# Redesigning a minibinder against elongation factor Tu from Luteimonas

Target, elongation factor Tu from Luteimonas (possibly one domain of it): MRADIRACVHLRAQSEGGRRSAVFNHYRPNVRFLGTDGEAVATALCALRFDAEGPVEPGSTVAAHLKCEAPVALEDGSAFVLVEGGRDVGGGVVVLPPA

Starting binder: SPYTKKDIKKLKKYLKKLEKILEEIKKDPKKRKKDKKKFEKALDKFFNVIASALGIDPAEMKIHHIKGVDLPDLPEIVEAIIKDAKVVVKKAEQ

A model of the two together, with the target as the first chain:
């Protein structure tokens, strides 16, 4: 049984160059996963499901689950950037359960 | 609210259509490929009302497409999208 990747996600505020509209569940950006040196180590198209009672507004921080179309090797605390058409619209950190 | 009374009527109309398509998706798995396309079209119309009311490019809403969704997963994903659409309509009425 495949577990979803849990994460804490922040959408950049519109004033910071983020989206002009809220995102719905099944939001499917490119996700650029970063190594400890801040370099991109993988990019995948991932569907996000938010732990929220409705659409998620720019500027919000929210728990989410990611389902990516390609395998990604991840560690607890791995950072990532959310990308739409080459534009950074947010980011987050992976939250793995304790060992 | 940025939504006119006409906008709210349209949102409610398209939400009702989305809900109807979900019921068909649940009832007849053999029709899911066709129903998925119906849902995509109705969802685009719903999103176009939002984009118009907010003065944004409709392309910004297209990031929520279901084209790549596997048919067995379709009911769960469609239901989650409808839940968010209901919140939009509720807030628009306030």

Every structure and every binding effect described here comes from computation; none has been measured.

## Trial 1: valine in place of Ile56

The first mutation puts valine in place of Ile56, in a binder loop, with the starting design as the parent. Predicted affinity rises. Ile56 rests against the target's Arg20, and Val56 does the same with one carbon fewer. Both side chains are nonpolar, and the contacts do not show why the smaller one scores better. Val56 is carried forward in the new parent.

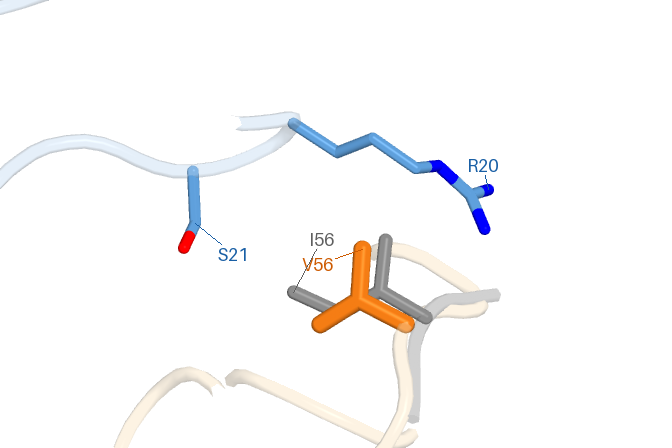
Valine in place of Ile56 beside target residues Arg20 and Ser21, with the old side chain gray, the new one orange and the target blue. Here and below, any dashes link polar atoms that lie close in one sampled model; the text follows the consensus of the predictions, so the two can differ.

## Trial 2: methionine in place of Ile77

Here methionine replaces Ile77, on helix 4 of the binder. The variant is expected to be a weaker binder than the parent. Ile77 lies against the target's His26, and Met77 still does. Since the listed contact survives, the loss is not explained by it; methionine's longer, more flexible chain may simply suit this spot less well. The parent stays as it was.

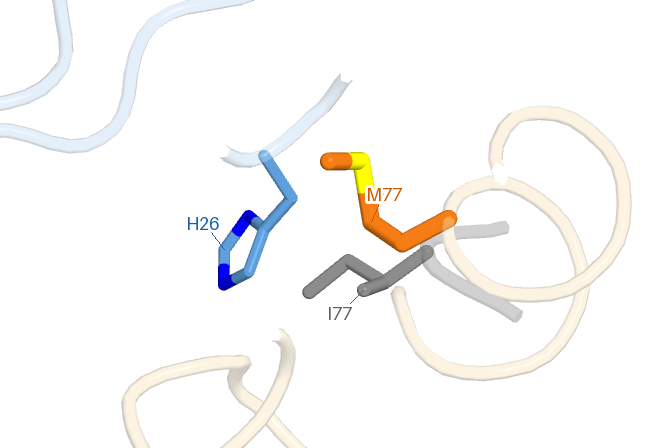
Methionine in place of Ile77, drawn with target residue His26.

## Trial 3: valine in place of Met61 and arginine in place of Ile66

Two mutations come together: valine for Met61 on helix 3, and arginine for Ile66 in the loop that follows. Predicted affinity falls sharply. Met61 covers the target's Phe24, while the shorter Val61 only grazes Arg19 and Ser21. Residue 66 has little contact with the target before or after. Nearby, the binder's Glu60 loses its packing against Arg19 and its side-chain hydrogen bonds to Ser21. Losing nonpolar cover on Phe24 probably hurts, but the pair cannot be separated. The parent is kept.

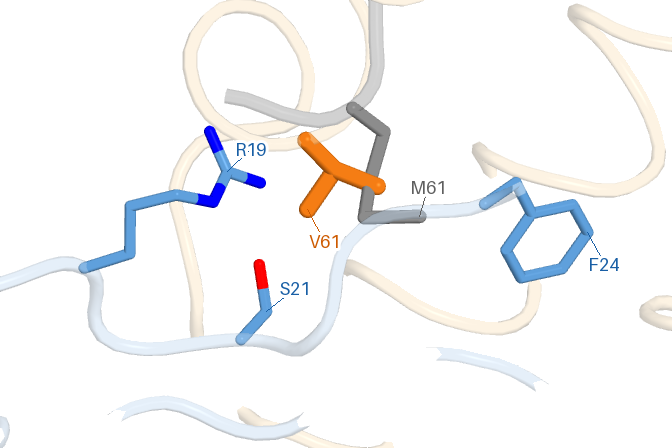
Valine in place of Met61, with target residues Arg19, Ser21 and Phe24.

## Trial 4: valine in place of Glu60

This mutation swaps Glu60, on helix 3, for valine. It is expected to be a far weaker binder. In the parent, the Glu60 side chain lies along the target's Arg19 and Arg20 and hydrogen-bonds to Ser21 and to the backbone of Arg20 and Ser21. Val60 keeps only the hydrogen bond from its own backbone to Arg19. A likely reason is that valine can neither form those hydrogen bonds nor offer negative charge to an arginine-rich patch. The binder's Asp84 gains packing against Asn25, but the parent remains in place.

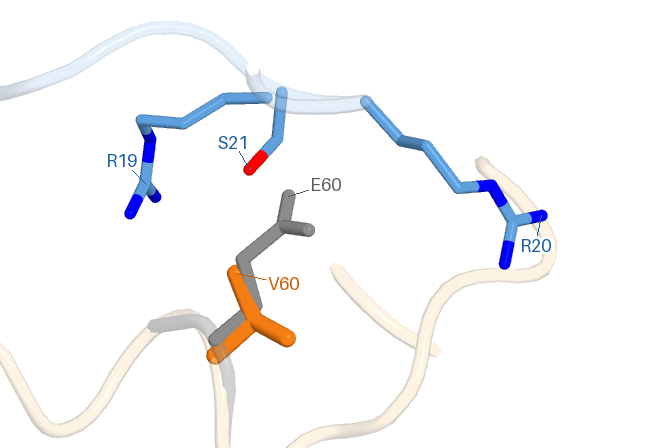
Valine in place of Glu60, with target residues Arg19, Arg20 and Ser21.

## Trial 5: glutamate in place of Ala85

Glutamate takes the place of Ala85, on helix 4. Predicted affinity drops by a large margin. Ala85 makes only slight contact with the target's Phe24, and the model cannot place the variant reliably, so there are no new contacts to read. One plausible reason is that a larger, charged side chain is poorly suited to a place beside an aromatic ring. The parent is unchanged.

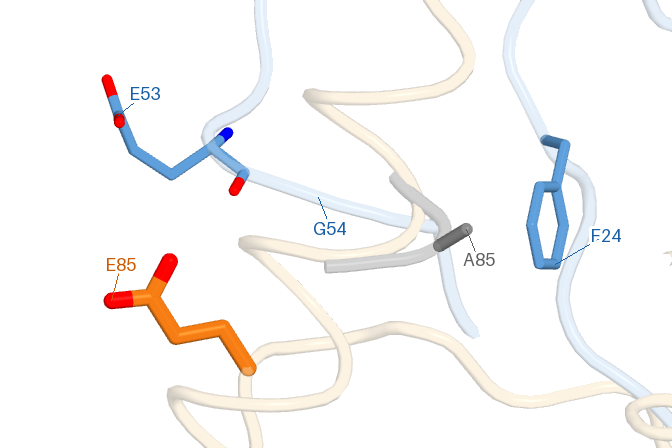
Glutamate in place of Ala85, laid onto the parent's pose, with target residues Phe24, Glu53 and Gly54.

## Trial 6: leucine in place of Ile77

Position 77 on helix 4 is mutated again, this time from isoleucine to leucine. The variant is predicted to bind much more weakly. Leu77 still rests against the target's His26, but the binder's Ile81, further along the helix, loses its own contact with that histidine. Leucine and isoleucine have the same size and greasy character, so the difference presumably lies in side-chain shape; the contacts alone hardly account for so large a fall. Ile77 stays in the parent.

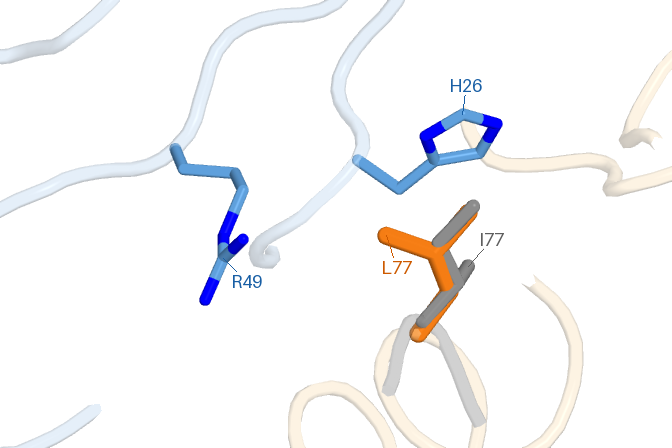
Leucine in place of Ile77, with target residues His26 and Arg49.

## Trial 7: aspartate in place of Gly68

Aspartate replaces Gly68, in the loop before helix 4. This one is expected to be a stronger binder. Gly68 has no steady contact with the target, whereas Asp68 forms a salt bridge with Arg28 and lies against it. The target's Glu69, also negative, is close by, which should take back some of the benefit. The binder's Ile50 also gains contact with Phe24, and Val88 with Pro55. The new opposite-charge pair is the likeliest source of the gain. Asp68 joins Val56 in the new parent.

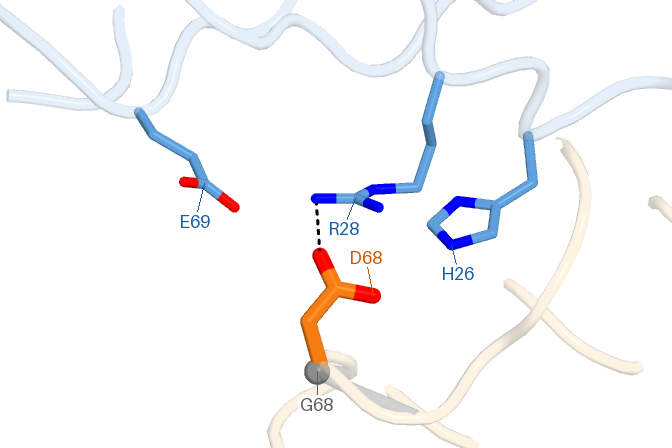
Aspartate in place of Gly68, with target residues His26, Arg28 and Glu69.

## Trial 8: serine in place of Glu60

Serine now stands in for Glu60 on helix 3. Predicted affinity falls, though less severely than with valine. As before, only the backbone hydrogen bond to the target's Arg19 remains; the side-chain hydrogen bonds to Arg20 and Ser21 and the packing on both arginines disappear. Serine is polar but short and uncharged, so it probably cannot replace what glutamate provides. The parent holds.

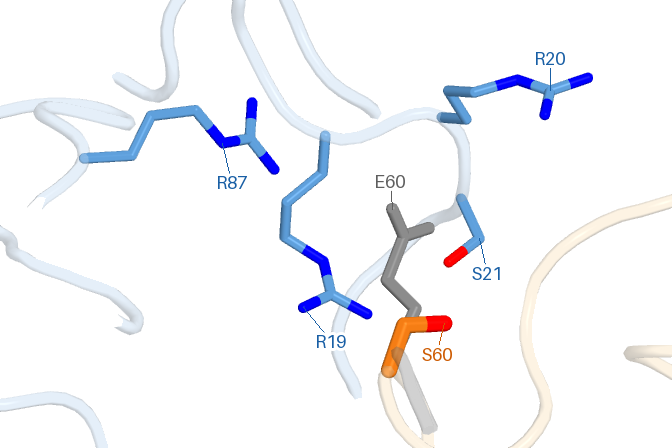
Serine in place of Glu60, with target residues Arg19, Arg20, Ser21 and Arg87.

## Trial 9: alanine in place of Ile63

Alanine replaces Ile63, in the loop after helix 3. Predicted affinity is essentially unchanged. Ile63 touches the target's Tyr27, Arg28 and Glu84 and pairs backbone to backbone with Arg28. Ala63 keeps the backbone pairing and the contact with Tyr27 but loses the other two. Elsewhere, Glu60 gains a salt bridge with Arg87, while Met61 comes away from Phe24. These changes may offset one another. With no gain, the parent stays.

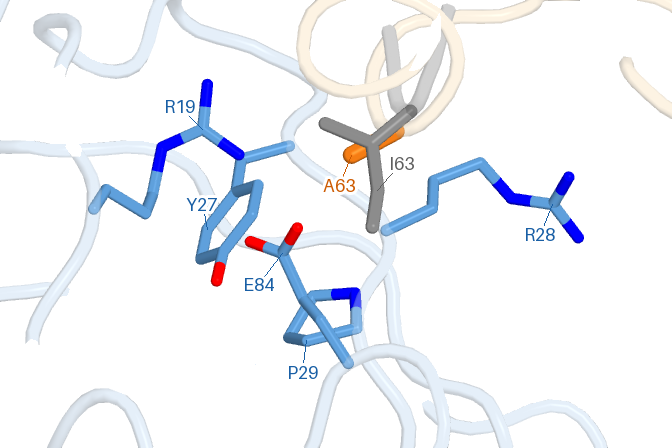
Alanine in place of Ile63, with target residues Arg19, Tyr27, Arg28, Pro29 and Glu84.

## Trial 10: arginine in place of Glu60

In this trial arginine replaces Glu60, reversing the charge. The result is a far weaker predicted binder. Arg60 finds a salt bridge with the target's Glu84, but it sits near Arg19 and Arg87, which share its positive charge, and it gives up the hydrogen bonds to Arg20 and Ser21. The binder's Val88 also loses contact with Pro55. Repulsion between like charges probably contributes. The parent carries on with Glu60.

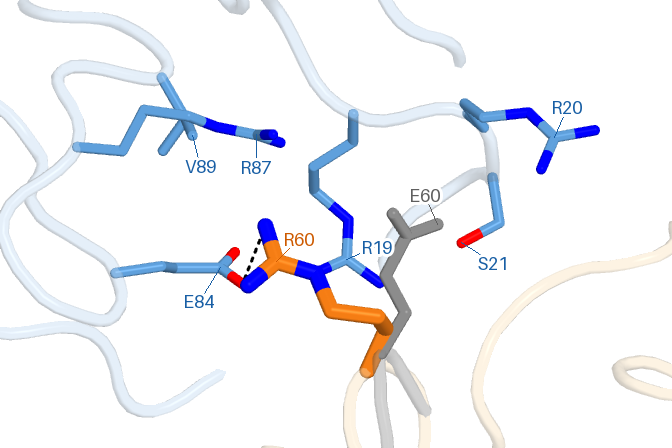
Arginine in place of Glu60, with target residues Arg19, Arg20, Ser21, Glu84, Arg87 and Val89.

## Trial 11: glutamate in place of Asp68 and asparagine in place of Asp84

Two mutations are made at once: glutamate for Asp68 in the loop, and asparagine for Asp84 on helix 4. Predicted affinity collapses, and the model gives no dependable placement for the variant. In the parent, Asp68 holds its salt bridge with the target's Arg28, while Asp84 hydrogen-bonds to Asn25, both side chain and backbone, and touches Phe24, Gly54 and Pro55. Glutamate keeps the charge at 68 and asparagine removes it at 84, but nothing here shows which change does the damage. Both aspartates remain in the parent.

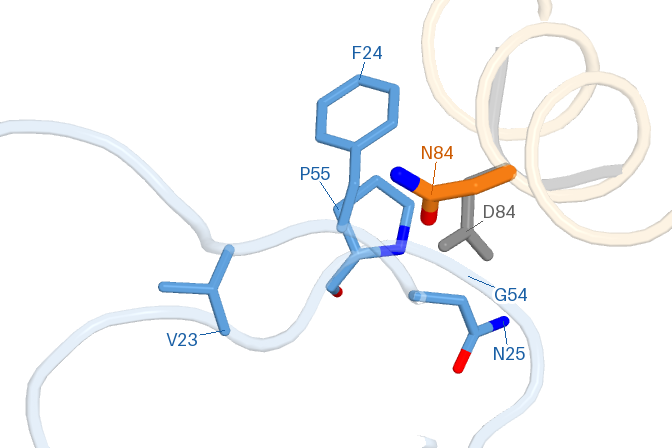
Asparagine in place of Asp84, laid onto the parent's pose, with target residues Val23, Phe24, Asn25, Gly54 and Pro55.

## Trial 12: lysine in place of Ile63

Lysine takes the place of Ile63 in the loop. The prediction barely moves. Lys63 retains the backbone pairing with the target's Arg28 and the contacts with Tyr27 and Glu84, losing only the packing against Arg28. Met61 again comes away from Phe24. Like alanine, lysine leaves the backbone pairing intact, which may be why the position tolerates such different side chains. The parent is not replaced.

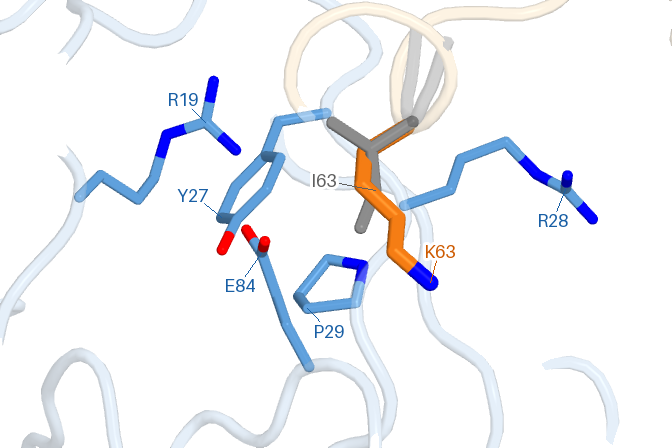
Lysine in place of Ile63, with target residues Arg19, Tyr27, Arg28, Pro29 and Glu84.

## Trial 13: asparagine in place of Glu76

Asparagine replaces Glu76, on helix 4. Predicted affinity stays about level. Glu76 forms a salt bridge with the target's Arg49; Asn76, having no charge, makes no steady contact at all. The salt bridge therefore seems to add little, perhaps because water serves both charges nearly as well. The parent keeps Glu76.

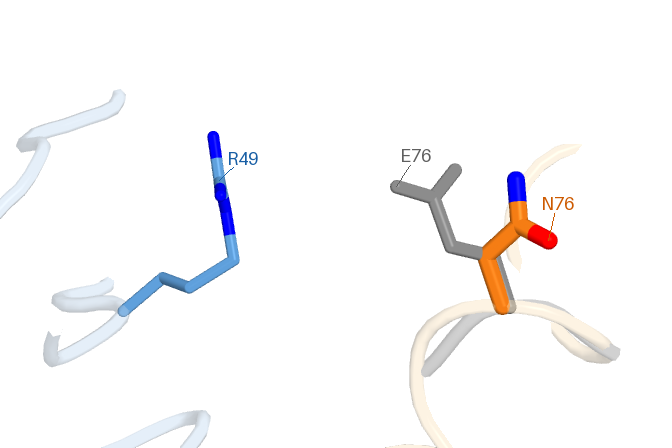
Asparagine in place of Glu76, with target residue Arg49.

## Trial 14: threonine in place of Ile63 and tyrosine in place of Ile81

This pair puts threonine at Ile63 in the loop and tyrosine at Ile81 on helix 4. Together they are expected to make a much weaker binder. Thr63 gains a hydrogen bond to the target's Arg19 and keeps the backbone pairing with Arg28. Tyr81 touches Phe24 as well as His26. Against that, Ile50 and Met61 both lose Phe24, and His65 loses its hydrogen bond to Arg28, while Met61 picks up Ser21. The bulkier tyrosine may disturb its surroundings, but the trial does not isolate it. The parent stands.

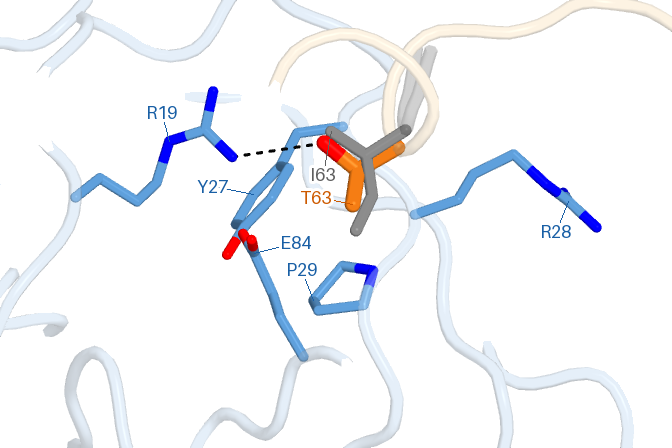
Threonine in place of Ile63, with target residues Arg19, Tyr27, Arg28, Pro29 and Glu84.

## Trial 15: lysine in place of Phe46

Lysine replaces Phe46, on helix 2. Predicted affinity falls steeply. Phe46 lies against the target's Phe24, one aromatic residue on another, and the model no longer places the variant with confidence. Exchanging a nonpolar ring for a charged, flexible chain probably removes cover that Phe24 needs. Phe46 stays in the parent.

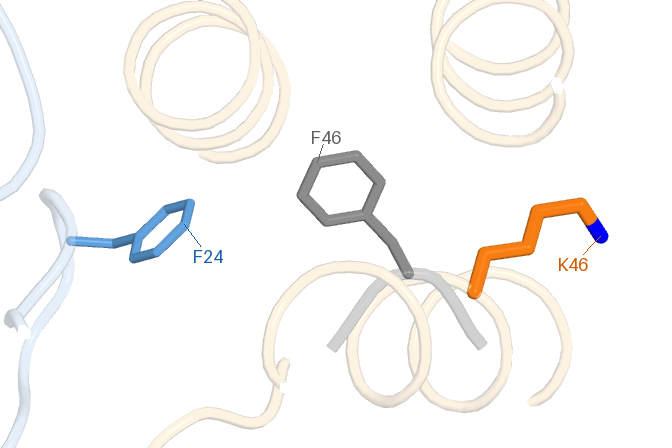
Lysine in place of Phe46, laid onto the parent's pose, with target residue Phe24.

## Trial 16: glutamate in place of Val56

Glutamate takes over from Val56 in the loop. The variant is expected to be a weaker binder. Glu56 still lies against the target's Arg20 and adds contact and a hydrogen bond with Ser21. At the same time, Glu60 loses its packing on Arg19 and Arg20 and its hydrogen bond to the backbone of Arg20. The new acid may be gaining contacts at the expense of the one already there. Val56 remains.

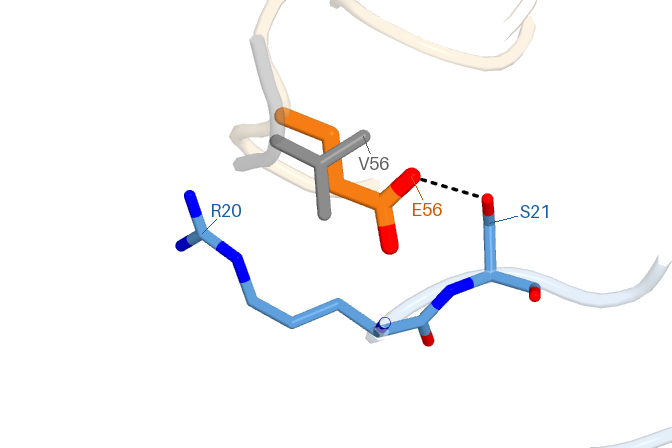
Glutamate in place of Val56, with target residues Arg20 and Ser21.

## Trial 17: proline in place of Ile63 and asparagine in place of His65

Two neighbouring loop residues change together: proline for Ile63 and asparagine for His65. Predicted affinity rises. Pro63 keeps the backbone pairing with the target's Arg28 and the contacts with Tyr27 and Glu84. Asn65 keeps a hydrogen bond to Arg28 and now lies against it, but the backbone hydrogen bond from residue 65 to His26 is gone. Glu60 gains a salt bridge with Arg19, Asp68 a hydrogen bond to His26, and Leu54 a backbone hydrogen bond to Arg20. Ile50 and Met61 lose Phe24, and Val88 loses Pro55. Proline's rigidity may help steady the loop, though the gain belongs to the pair. Both mutations are carried forward.

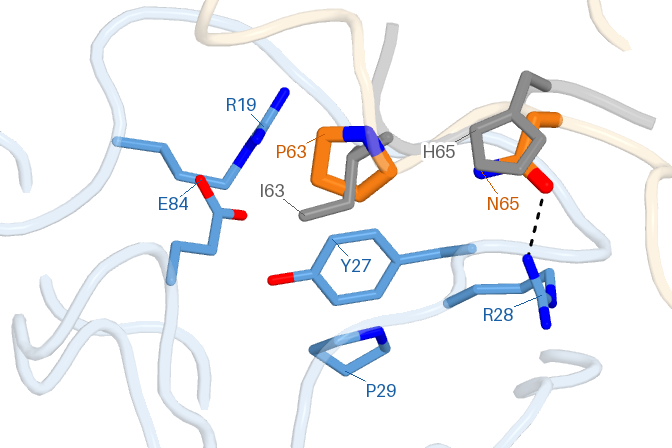
Proline in place of Ile63 and asparagine in place of His65, with target residues Arg19, Tyr27, Arg28, Pro29 and Glu84.

## The best design

The parent after trial 17 is the best design overall, and it is predicted to bind far more strongly than the starting one. It carries Val56, Pro63, Asn65 and Asp68.

Final binder: SPYTKKDIKKLKKYLKKLEKILEEIKKDPKKRKKDKKKFEKALDKFFNVIASALGVDPAEMKPHNIKDVDLPDLPEIVEAIIKDAKVVVKKAEQ

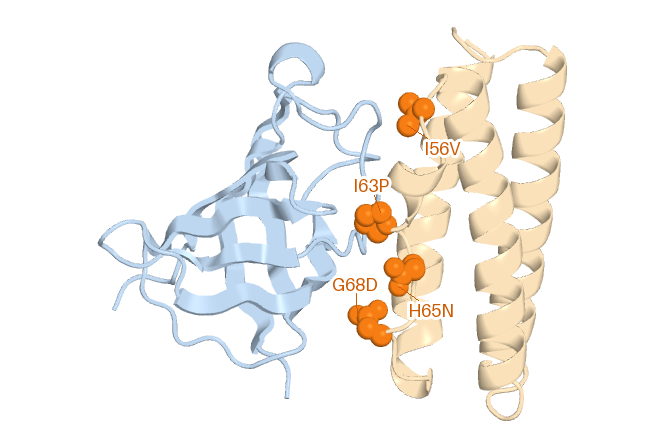
The whole final complex, with the target pale blue, the binder pale orange and the side chains that differ from the start shown as orange spheres.

## What this target wants from a binder

The predictions favor nonpolar cover over the target's Phe24. Phe46 supplies part of it, and lysine there is very costly. Position 85, close to the same ring, is best left small, since glutamate fares badly.

The target's Arg19, Arg20 and Ser21 call for an acid that can also accept hydrogen bonds. Glu60 fills that role, and valine, serine and arginine all do worse. Beside it, position 56 favors a small nonpolar side chain: valine improves on isoleucine, while glutamate weakens the prediction.

Around Arg28, a negative charge at position 68 is favored, as the gain from glycine to aspartate shows. Whether glutamate would serve there is unsettled, because it was tried only alongside the change at Asp84. That aspartate, with its many contacts around Asn25, is prudent to keep for the same reason. Position 63 tolerates alanine and lysine, and its backbone pairing with Arg28 persists in every variant. Proline there is favored only in combination with Asn65.

Against His26, isoleucine at position 77 is preferred to both methionine and leucine, so nonpolar character alone is not enough. The salt bridge from Glu76 to Arg49 looks dispensable. What to avoid, then, is charge near Phe24, loss of the acid at position 60, and the assumption that every added contact or salt bridge brings a predicted gain.